A nanobody against a limpet Asl1-like glycosyl hydrolase protein

The target was an Asl1-like glycosyl hydrolase catalytic domain-containing protein from Patellogastropoda, the true limpets. Its binding site lay across several loops and helical segments, which presented a mixture of aromatic, polar and charged side chains.

The target sequence, possibly one domain of the full protein: MLRYVVLLLMTTSLHITLAKSSKKGVGICSSAFKCGDTWKFDGVAWWYDWRFDQGERKWAKCKGAARPGYIPMIFDGASANRATIPRDAKTVLGFNEPNWQNQANMTPRQAARVWRIVERKAGNRRLVSPAVGGCDVVPKRCFDWLGAFFRACRGCRVDFVAFHGYSCNANTIMSAIQQVHQRFNRKIWLTEFGCRHMPNEGATINFMKIILPKLERSPYVGGYAWFCHRQDANHGRTLPHTSLMYSNRPALNRVGRFYNNFAK

The starting binder, a 119-residue nanobody (VHH): EVKLVESGGGLVQPGGSLRLSCAASGFTVSNYIVGWYRQTPGKQRDLVADIDFGGYTNYGDSVKGRFTISRDNTKNTVYLQMNSLKPEDTAVYYCARLEKKGPVFSLYWGQGTQVTVSS

Here is the predicted structure of the unmutated complex.
Amino acid sequence: MLRYVVLLLMTTSLHITLAKSSKKGVGICSSAFKCGDTWKFDGVAWWYDWRFDQGERKWAKCKGAARPGYIPMIFDGASANRATIPRDAKTVLGFNEPNWQNQANMTPRQAARVWRIVERKAGNRRLVSPAVGGCDVVPKRCFDWLGAFFRACRGCRVDFVAFHGYSCNANTIMSAIQQVHQRFNRKIWLTEFGCRHMPNEGATINFMKIILPKLERSPYVGGYAWFCHRQDANHGRTLPHTSLMYSNRPALNRVGRFYNNFAK
Amino acid sequence: EVKLVESGGGLVQPGGSLRLSCAASGFTVSNYIVGWYRQTPGKQRDLVADIDFGGYTNYGDSVKGRFTISRDNTKNTVYLQMNSLKPEDTAVYYCARLEKKGPVFSLYWGQGTQVTVSS
């Protein structure tokens, strides 16, 4: 009797979420992380924290395991040498924004040389390309950097292409996804996205109402992750109204409840 | 060494105009998001405008239509043209470069330039 009532209510309210997303993920920002945060996102398929060790220093003080679905990242060349990929990981993310001097900071040739280490560490796991910065607004940045990377990395295994998008125009991001897919013939992982300069949470939710269905329906998208789960004051100044959690409470805010429940 | 040097502030009457300049050195402005923020005493620094890699601009609601951000890549300089100035535009104006390292966003600040709009 109780199971039928739950199913009826879930069918009525879960019609949007009955097609559970295999693509939807979330970035876990280490500067604002609190214990138990990953478990608040039961509507995502995966999460990552820009590390390969689940943020060992902060997570080690937490009781209990983080939720399943962790995807490790090999952030840069130094990380490639140190990395030990968790045994149960099925996917490995490549270098973070290697075209930026304050990120991984690698030329395409350097990245190609180090990619041999990445391949060996990943084994038969799915490999996601270096995530080039600024590609949604200037797709040529992806074409030039990734093009040079693939030319220098002949025979390298790269299963998906990643990039980041912070345009407040959903069609700008979706057009970049299509163009990068057409150029490199791989599904796209949008491993960071959000909109800068949202005037309020309602505007962020309206952006999500437009872009999330497009990401889910696209045959060119293999995964996506919102930036990010919780933000401190500095993040709030640069990416206002994009946090998914209250800064000082163990709860999803209005934006986070919408994101988590979409295609849950 | 990364530097941001603001200039062009001053005292102006309501309805007047000013042009602020942010001269950058130690990095190429077109490879970063660079913007203008303003602060009144006791308050946080608020976004006025920024310009991204592709030249796309964003504005705070209170300045939209009155202020124009622009970039001159040959001078490695970002400008803020401020028109139809109001007393509530009185603030210290800061140039800032968006910093990002992994999941961490922060701002690298210039020293600021004072804008005073008084009747």

All structures and binding effects described here were inferred by computation rather than observed. Residues are numbered sequentially along each chain, not by an antibody scheme.

At the start, the binder's third complementarity-determining loop, CDR3, supplied much of the interface. Its K100 paired with the target's acidic E97 and E192, its P103 rested on target C29 and W50, and its F105 lay among target F227, H235, T238 and L239. CDR2 spanned the target's W100, V137, R141, R196 and H197, and CDR1 also reached those two arginines. Each mutant was made from the running best and compared with it.

Mutant 1. Three swaps came together: I to R at position 33 in CDR1, D to N at position 50 in CDR2, and L to F at position 98 in CDR3. For predicted binding, the combination was very harmful. Binder I33 had lain against target R196, binder D50 had bonded to target R196 and H197, and binder L98 had touched target T238. The mutant could not be placed reliably. Removing an acid and adding a base beside a target arginine plausibly caused repulsion, but no swap could be blamed individually. The starting design was kept.

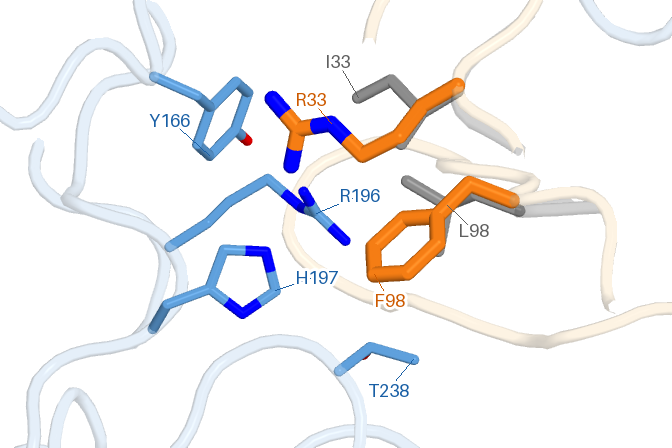
I to R at position 33 and L to F at 98, laid onto the earlier pose near target Y166, R196, H197 and T238, with old side chains gray, new ones orange and target residues blue. Each close-up shows one of several predicted models, with close polar atoms joined by dashes; a bond that most other predictions lack is treated as absent in the text.

Mutant 2. With K to S at position 101 in CDR3, binding was expected to decrease relative to the running best. The lysine had only grazed target N102 and Q103, and the serine version gave no dependable model of the complex. Such faint contacts did not explain the loss. Lysine stayed.

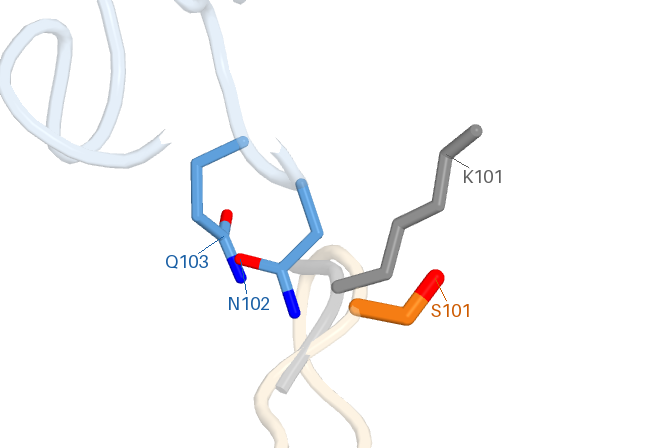
K to S at position 101, beside target N102 and Q103.

Mutant 3. What N to Y at position 58 in CDR2 produced was tighter predicted binding. Both side chains lay against target H197, but an aromatic ring offers a histidine a broader surface than an amide does, which may have accounted for the gain. Although binder F53 lost its contact with target R141, this mutant became the running best.

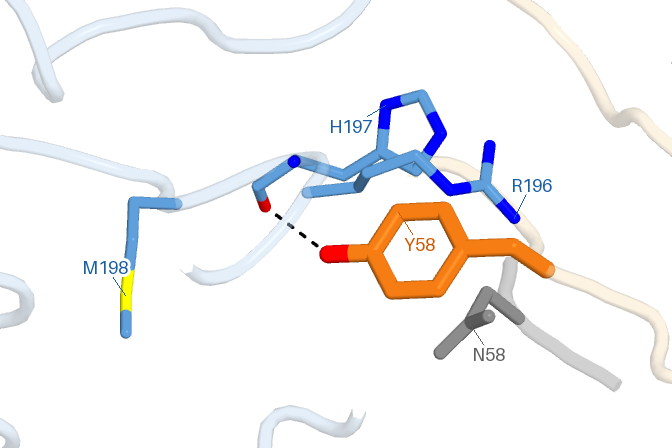
N to Y at position 58, beside target R196, H197 and M198.

Mutant 4. Swapping F to Y at position 105 in CDR3 improved modelled binding. The ring kept the same target neighbours, F227, N234, H235, T238 and L239, and the backbone hydrogen bond to target N234 persisted. Elsewhere, binder K100 gained a backbone hydrogen bond to target N102. The added hydroxyl may have suited these partly polar surroundings, although it showed no bond of its own. The swap was carried forward.

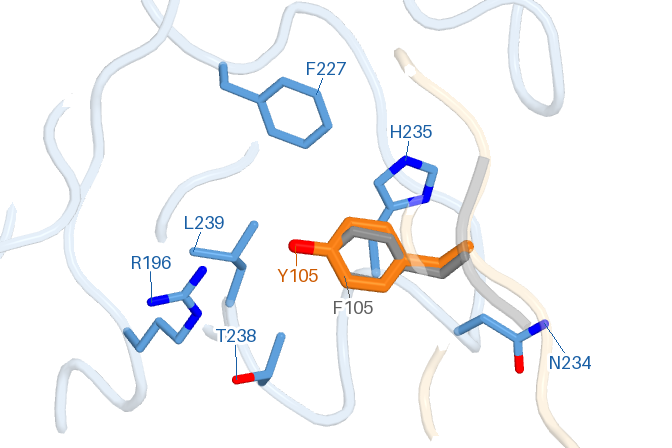
F to Y at position 105, among target F227, N234, H235, T238 and L239.

Mutant 5. For computed binding, N to G at position 31 in CDR1 was severely harmful. The asparagine had leaned on target W100, and with glycine there the binder had no trustworthy placement. Glycine removes the side chain and loosens the backbone, and either effect could have unsettled the loop. The swap was dropped.

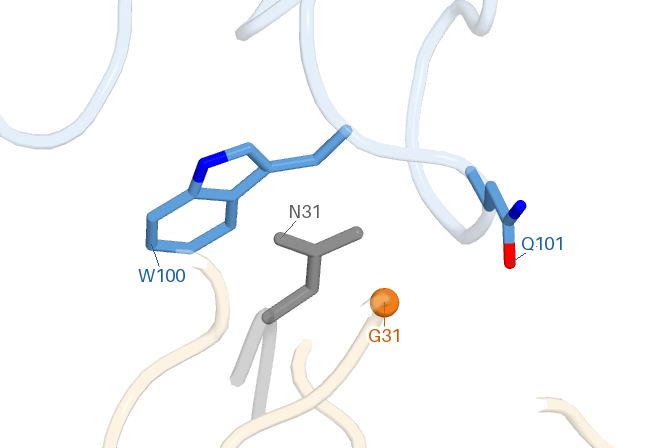
N to G at position 31, beside target W100 and Q101.

Mutant 6. Once F to M at position 53 in CDR2 was combined with K to R at position 100 in CDR3, binding was expected to increase. The phenylalanine by then only skimmed target G134 and R196, whereas the flexible methionine settled against target W100. The lysine had formed a salt bridge with target E192, touched target F227 and made backbone hydrogen bonds to target N102 and Q103. Arginine kept the Q103 bond and paired with target E97, while coming near the like charge of target R196. Either swap might have supplied the gain, and both entered the running best.

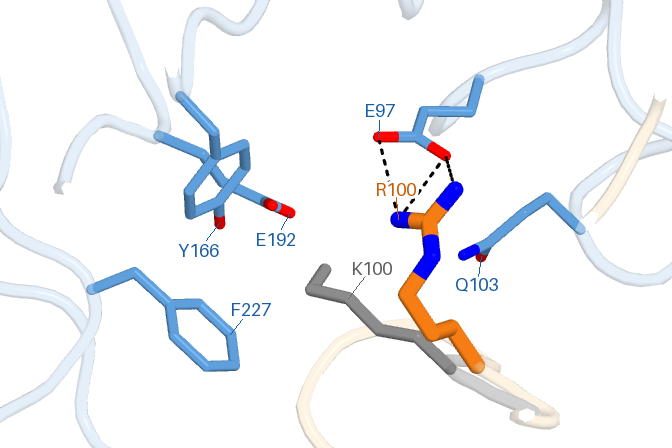
K to R at position 100, among target E97, Q103, Y166, E192 and F227.

Mutant 7. What G to E at position 54 in CDR2 produced was much weaker predicted binding. The glycine had scarcely reached target V137 and V138, while the glutamate formed a salt bridge with target R141. Binder D50 also gained one with target R196, but binder N31 lost both its hydrogen bond to target R141 and its contact with target W100. The new acid may have competed for the arginine, or the loop may have needed glycine's freedom to bend. Glycine was retained.

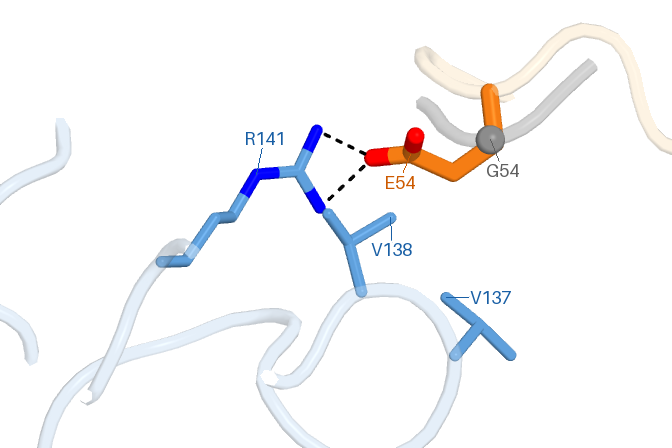
G to E at position 54, beside target V137, V138 and R141.

Mutant 8. Pairing G to E at position 54 with E to R at position 99 in CDR3 weakened modelled binding. Binder E54 again bridged to target R141, and binder N31 again lost its contacts. Position 99 rested on target N102 with either side chain. The loss was smaller than with the glutamate swap alone, suggesting that R99 helped in this setting, but the running best stood.

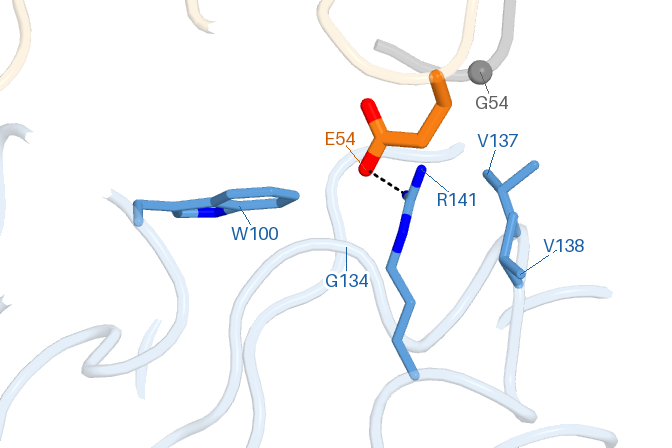
G to E at position 54, with target W100, G134, V137, V138 and R141.

Mutant 9. For predicted binding, Y to F at position 32 in CDR1 was essentially inconsequential. Either ring lay against target N102, so the hydroxyl appeared to contribute little. Tyrosine remained.

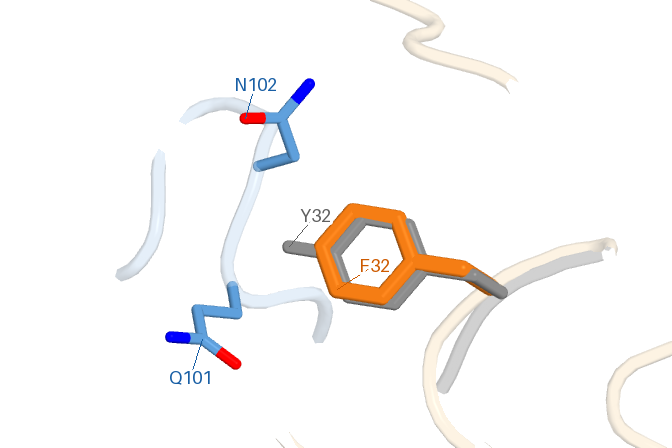
Y to F at position 32, beside target Q101 and N102.

Mutant 10. With Y to D at position 58, binding was expected to fall far below that of the running best. The tyrosine had lain against target H197. Aspartate kept that contact, added a hydrogen bond to it and formed a salt bridge with target R196. However, binder D50 lost its own hydrogen bond to that histidine, and binder N31 and R45 lost links to target W100 and R237, respectively. The new polar bonds apparently could not make up for the ring and these wider changes, and the swap was discarded.

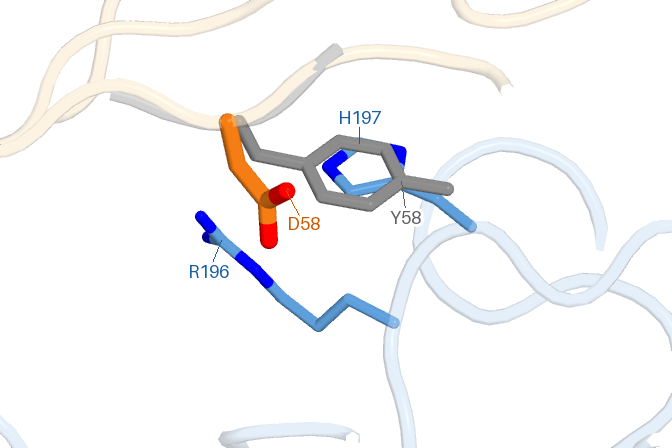
Y to D at position 58, with the old binder laid onto the new pose beside target R196 and H197.

Mutant 11. What N to K at position 31 and G to E at position 54 jointly produced was far weaker computed binding. The glutamate once more paired with target R141. The lysine found no stable partner, where asparagine had engaged target W100 and R141. Every mutant carrying E54 had fared worse despite its salt bridge, which pointed to that swap as the likely liability. Neither change was adopted from this mutant.

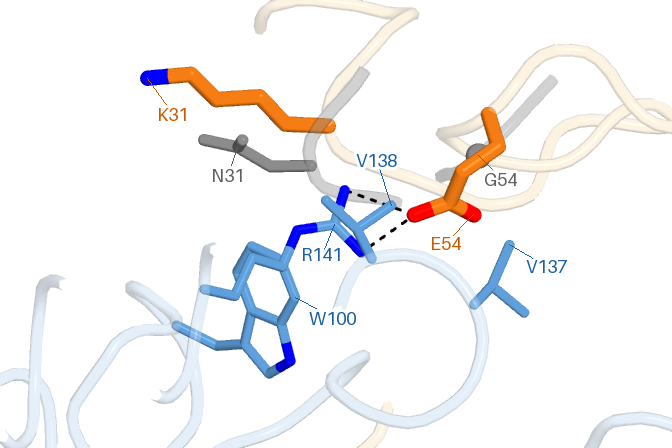
N to K at position 31 and G to E at 54, near target W100, V137, V138 and R141.

Mutant 12. Together, D to L at position 52 in CDR2, Y to F at position 58 and R to S at position 100 greatly weakened predicted binding. Binder D52 had only brushed target V137 and R196, and binder Y58 had rested on target H197. Serine could not replace the salt bridge from binder R100 to target E97, which was a plausible cause. With three swaps and no reliable structure, however, their shares remained unknown. All were set aside.

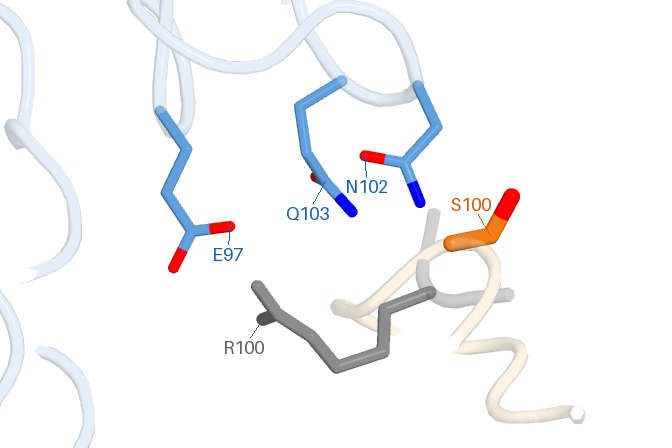
R to S at position 100, beside target E97, N102 and Q103.

Mutant 13. The swaps were N to K at position 31, D to E at position 52 and E to R at position 99. For modelled binding, the set was beneficial. Binder K31 gave up the asparagine's contacts with target W100 and R141, instead hydrogen bonding to target Q101 and, through its backbone, to target N102. Binder E52, one carbon longer than the barely engaged aspartate, formed a salt bridge with target R141, while binder R99 only grazed target N102. Binder D50 and Y58 also gained contacts with target R196. The longer acid may have taken over the arginine that position 31 left, though no swap was isolated. All three joined the running best.

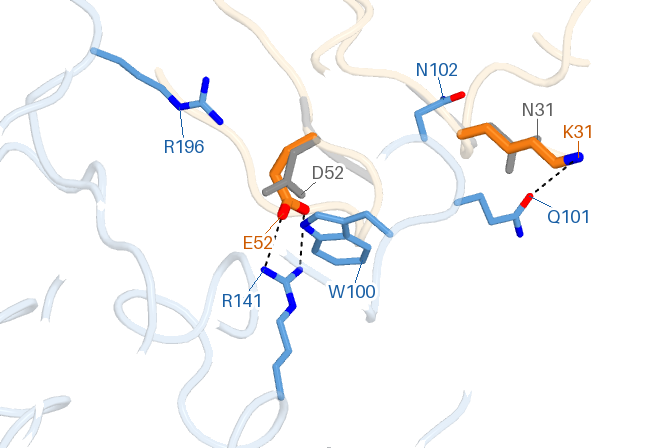
N to K at position 31 and D to E at 52, with the old binder laid onto the new pose near target W100, Q101, N102, R141 and R196.

Mutant 14. After I to V at position 33, binding was expected to stay about level with the running best. By this stage the isoleucine made only glancing contact with target R196, as did the valine, so trimming one carbon probably removed little of use. Isoleucine was kept.

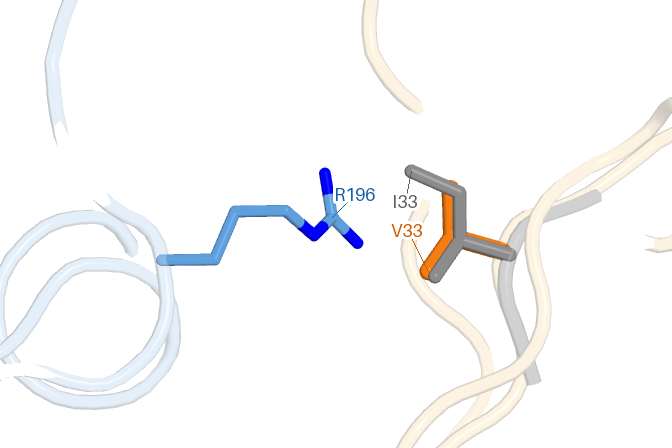
I to V at position 33, beside target R196.

Mutant 15. What P to N at position 103 in CDR3 produced was nearly unaltered predicted binding. Asparagine preserved the proline's contacts with target C29, W50 and H235. It also touched target F227 and added hydrogen bonds to the target backbone at I28, S30 and D49. The cost of stripping water from an amide, or of losing proline's rigidity, may have cancelled those additions. Proline stayed.

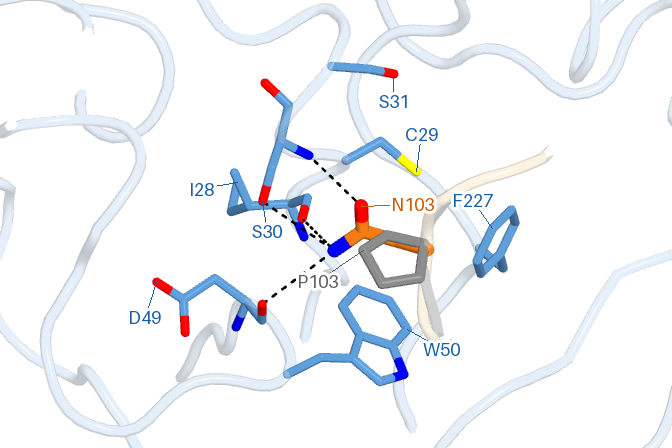
P to N at position 103, among target I28, C29, S30, D49, W50 and F227.

Mutant 16. Swapping Y to R at position 58 weakened computed binding. The tyrosine now lay against target R196, and arginine in its place brought two positive charges together. Binder G60 also lost its backbone hydrogen bond to target H197. Repulsion was a likely contributor, but since aspartate had also fared poorly, the position seemed to prefer a neutral ring to either charge. Tyrosine was retained.

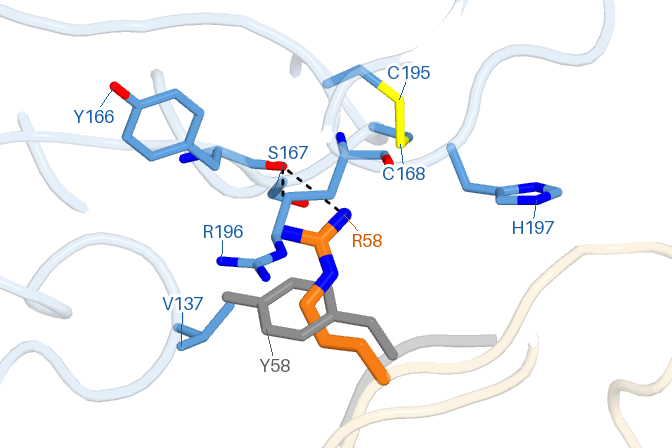
Y to R at position 58, near target V137, Y166, R196 and H197.

Mutant 17. CDR3 received R to K at position 100, V to P at position 104 and Y to F at position 105. For predicted binding, the trio was very harmful. Binder R100 had bridged to target E97 and E192, binder V104 had hardly touched target S30, and binder Y105 had sat between target F227 and the helix around H235. No credible bound arrangement emerged. Two swaps restored residues that earlier complexes had accommodated, so backbone strain from a second consecutive proline was a reasonable but untested suspicion. The mutant was not kept.

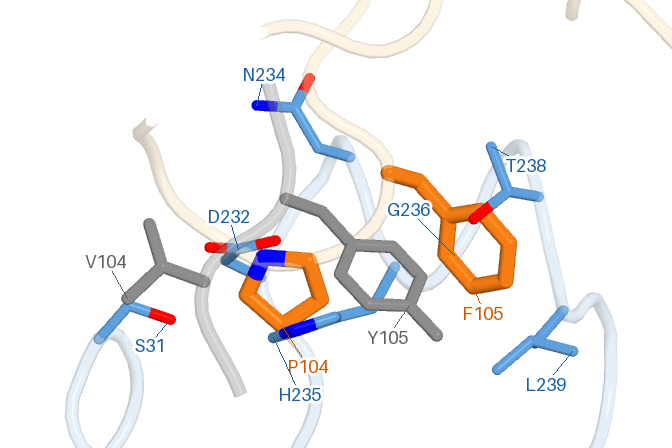
V to P at position 104 and Y to F at 105, laid onto the earlier pose near target S31, N234, H235, T238 and L239.

The best design overall was mutant 13, predicted to bind far better than the start. It carried N to K at position 31, D to E at 52, F to M at 53, N to Y at 58, E to R at 99, K to R at 100 and F to Y at 105.

Its sequence: EVKLVESGGGLVQPGGSLRLSCAASGFTVSKYIVGWYRQTPGKQRDLVADIEMGGYTYYGDSVKGRFTISRDNTKNTVYLQMNSLKPEDTAVYYCARLRRKGPVYSLYWGQGTQVTVSS

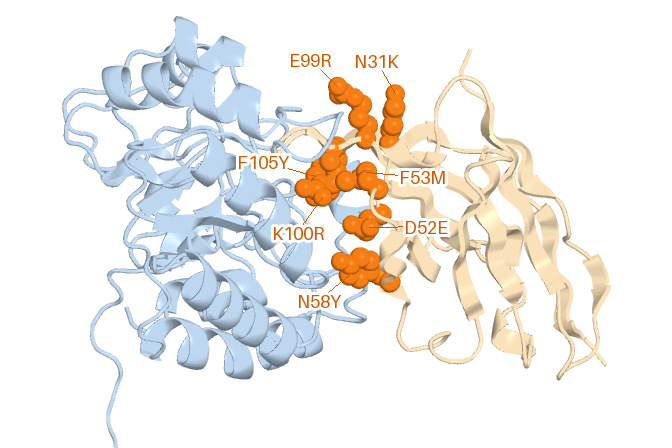
The whole final complex, with the target pale blue, the binder pale orange and the side chains that differ from the start as orange spheres.

The predictions favored a binder anchored through CDR3. That meant a long basic side chain at position 100 for target E97 and E192, and an aromatic ring at 105, preferably tyrosine, against target F227 and the helix from N234 to T238. At binder position 103, proline and asparagine served about equally against target C29 and W50.

Around that anchor, they favored acids at binder positions 50 and 52, facing target R196 and R141 respectively, and tyrosine at 58 beside target R196 and H197. The best design also set methionine at 53 against target W100 and lysine at 31 against target Q101, although these, like the binder's E52, R99 and R100, were supported only in combinations. Conservative swaps at binder positions 32 and 33 mattered little.

The predictions disfavored glycine at binder position 31, glutamate at 54, either charge at 58 and serine at 101, along with the combinations that removed the acid at 50, removed the base at 100 or put proline at 104. An added salt bridge or hydrogen bond was no assurance of tighter predicted binding, particularly when neighbouring contacts were lost in making it.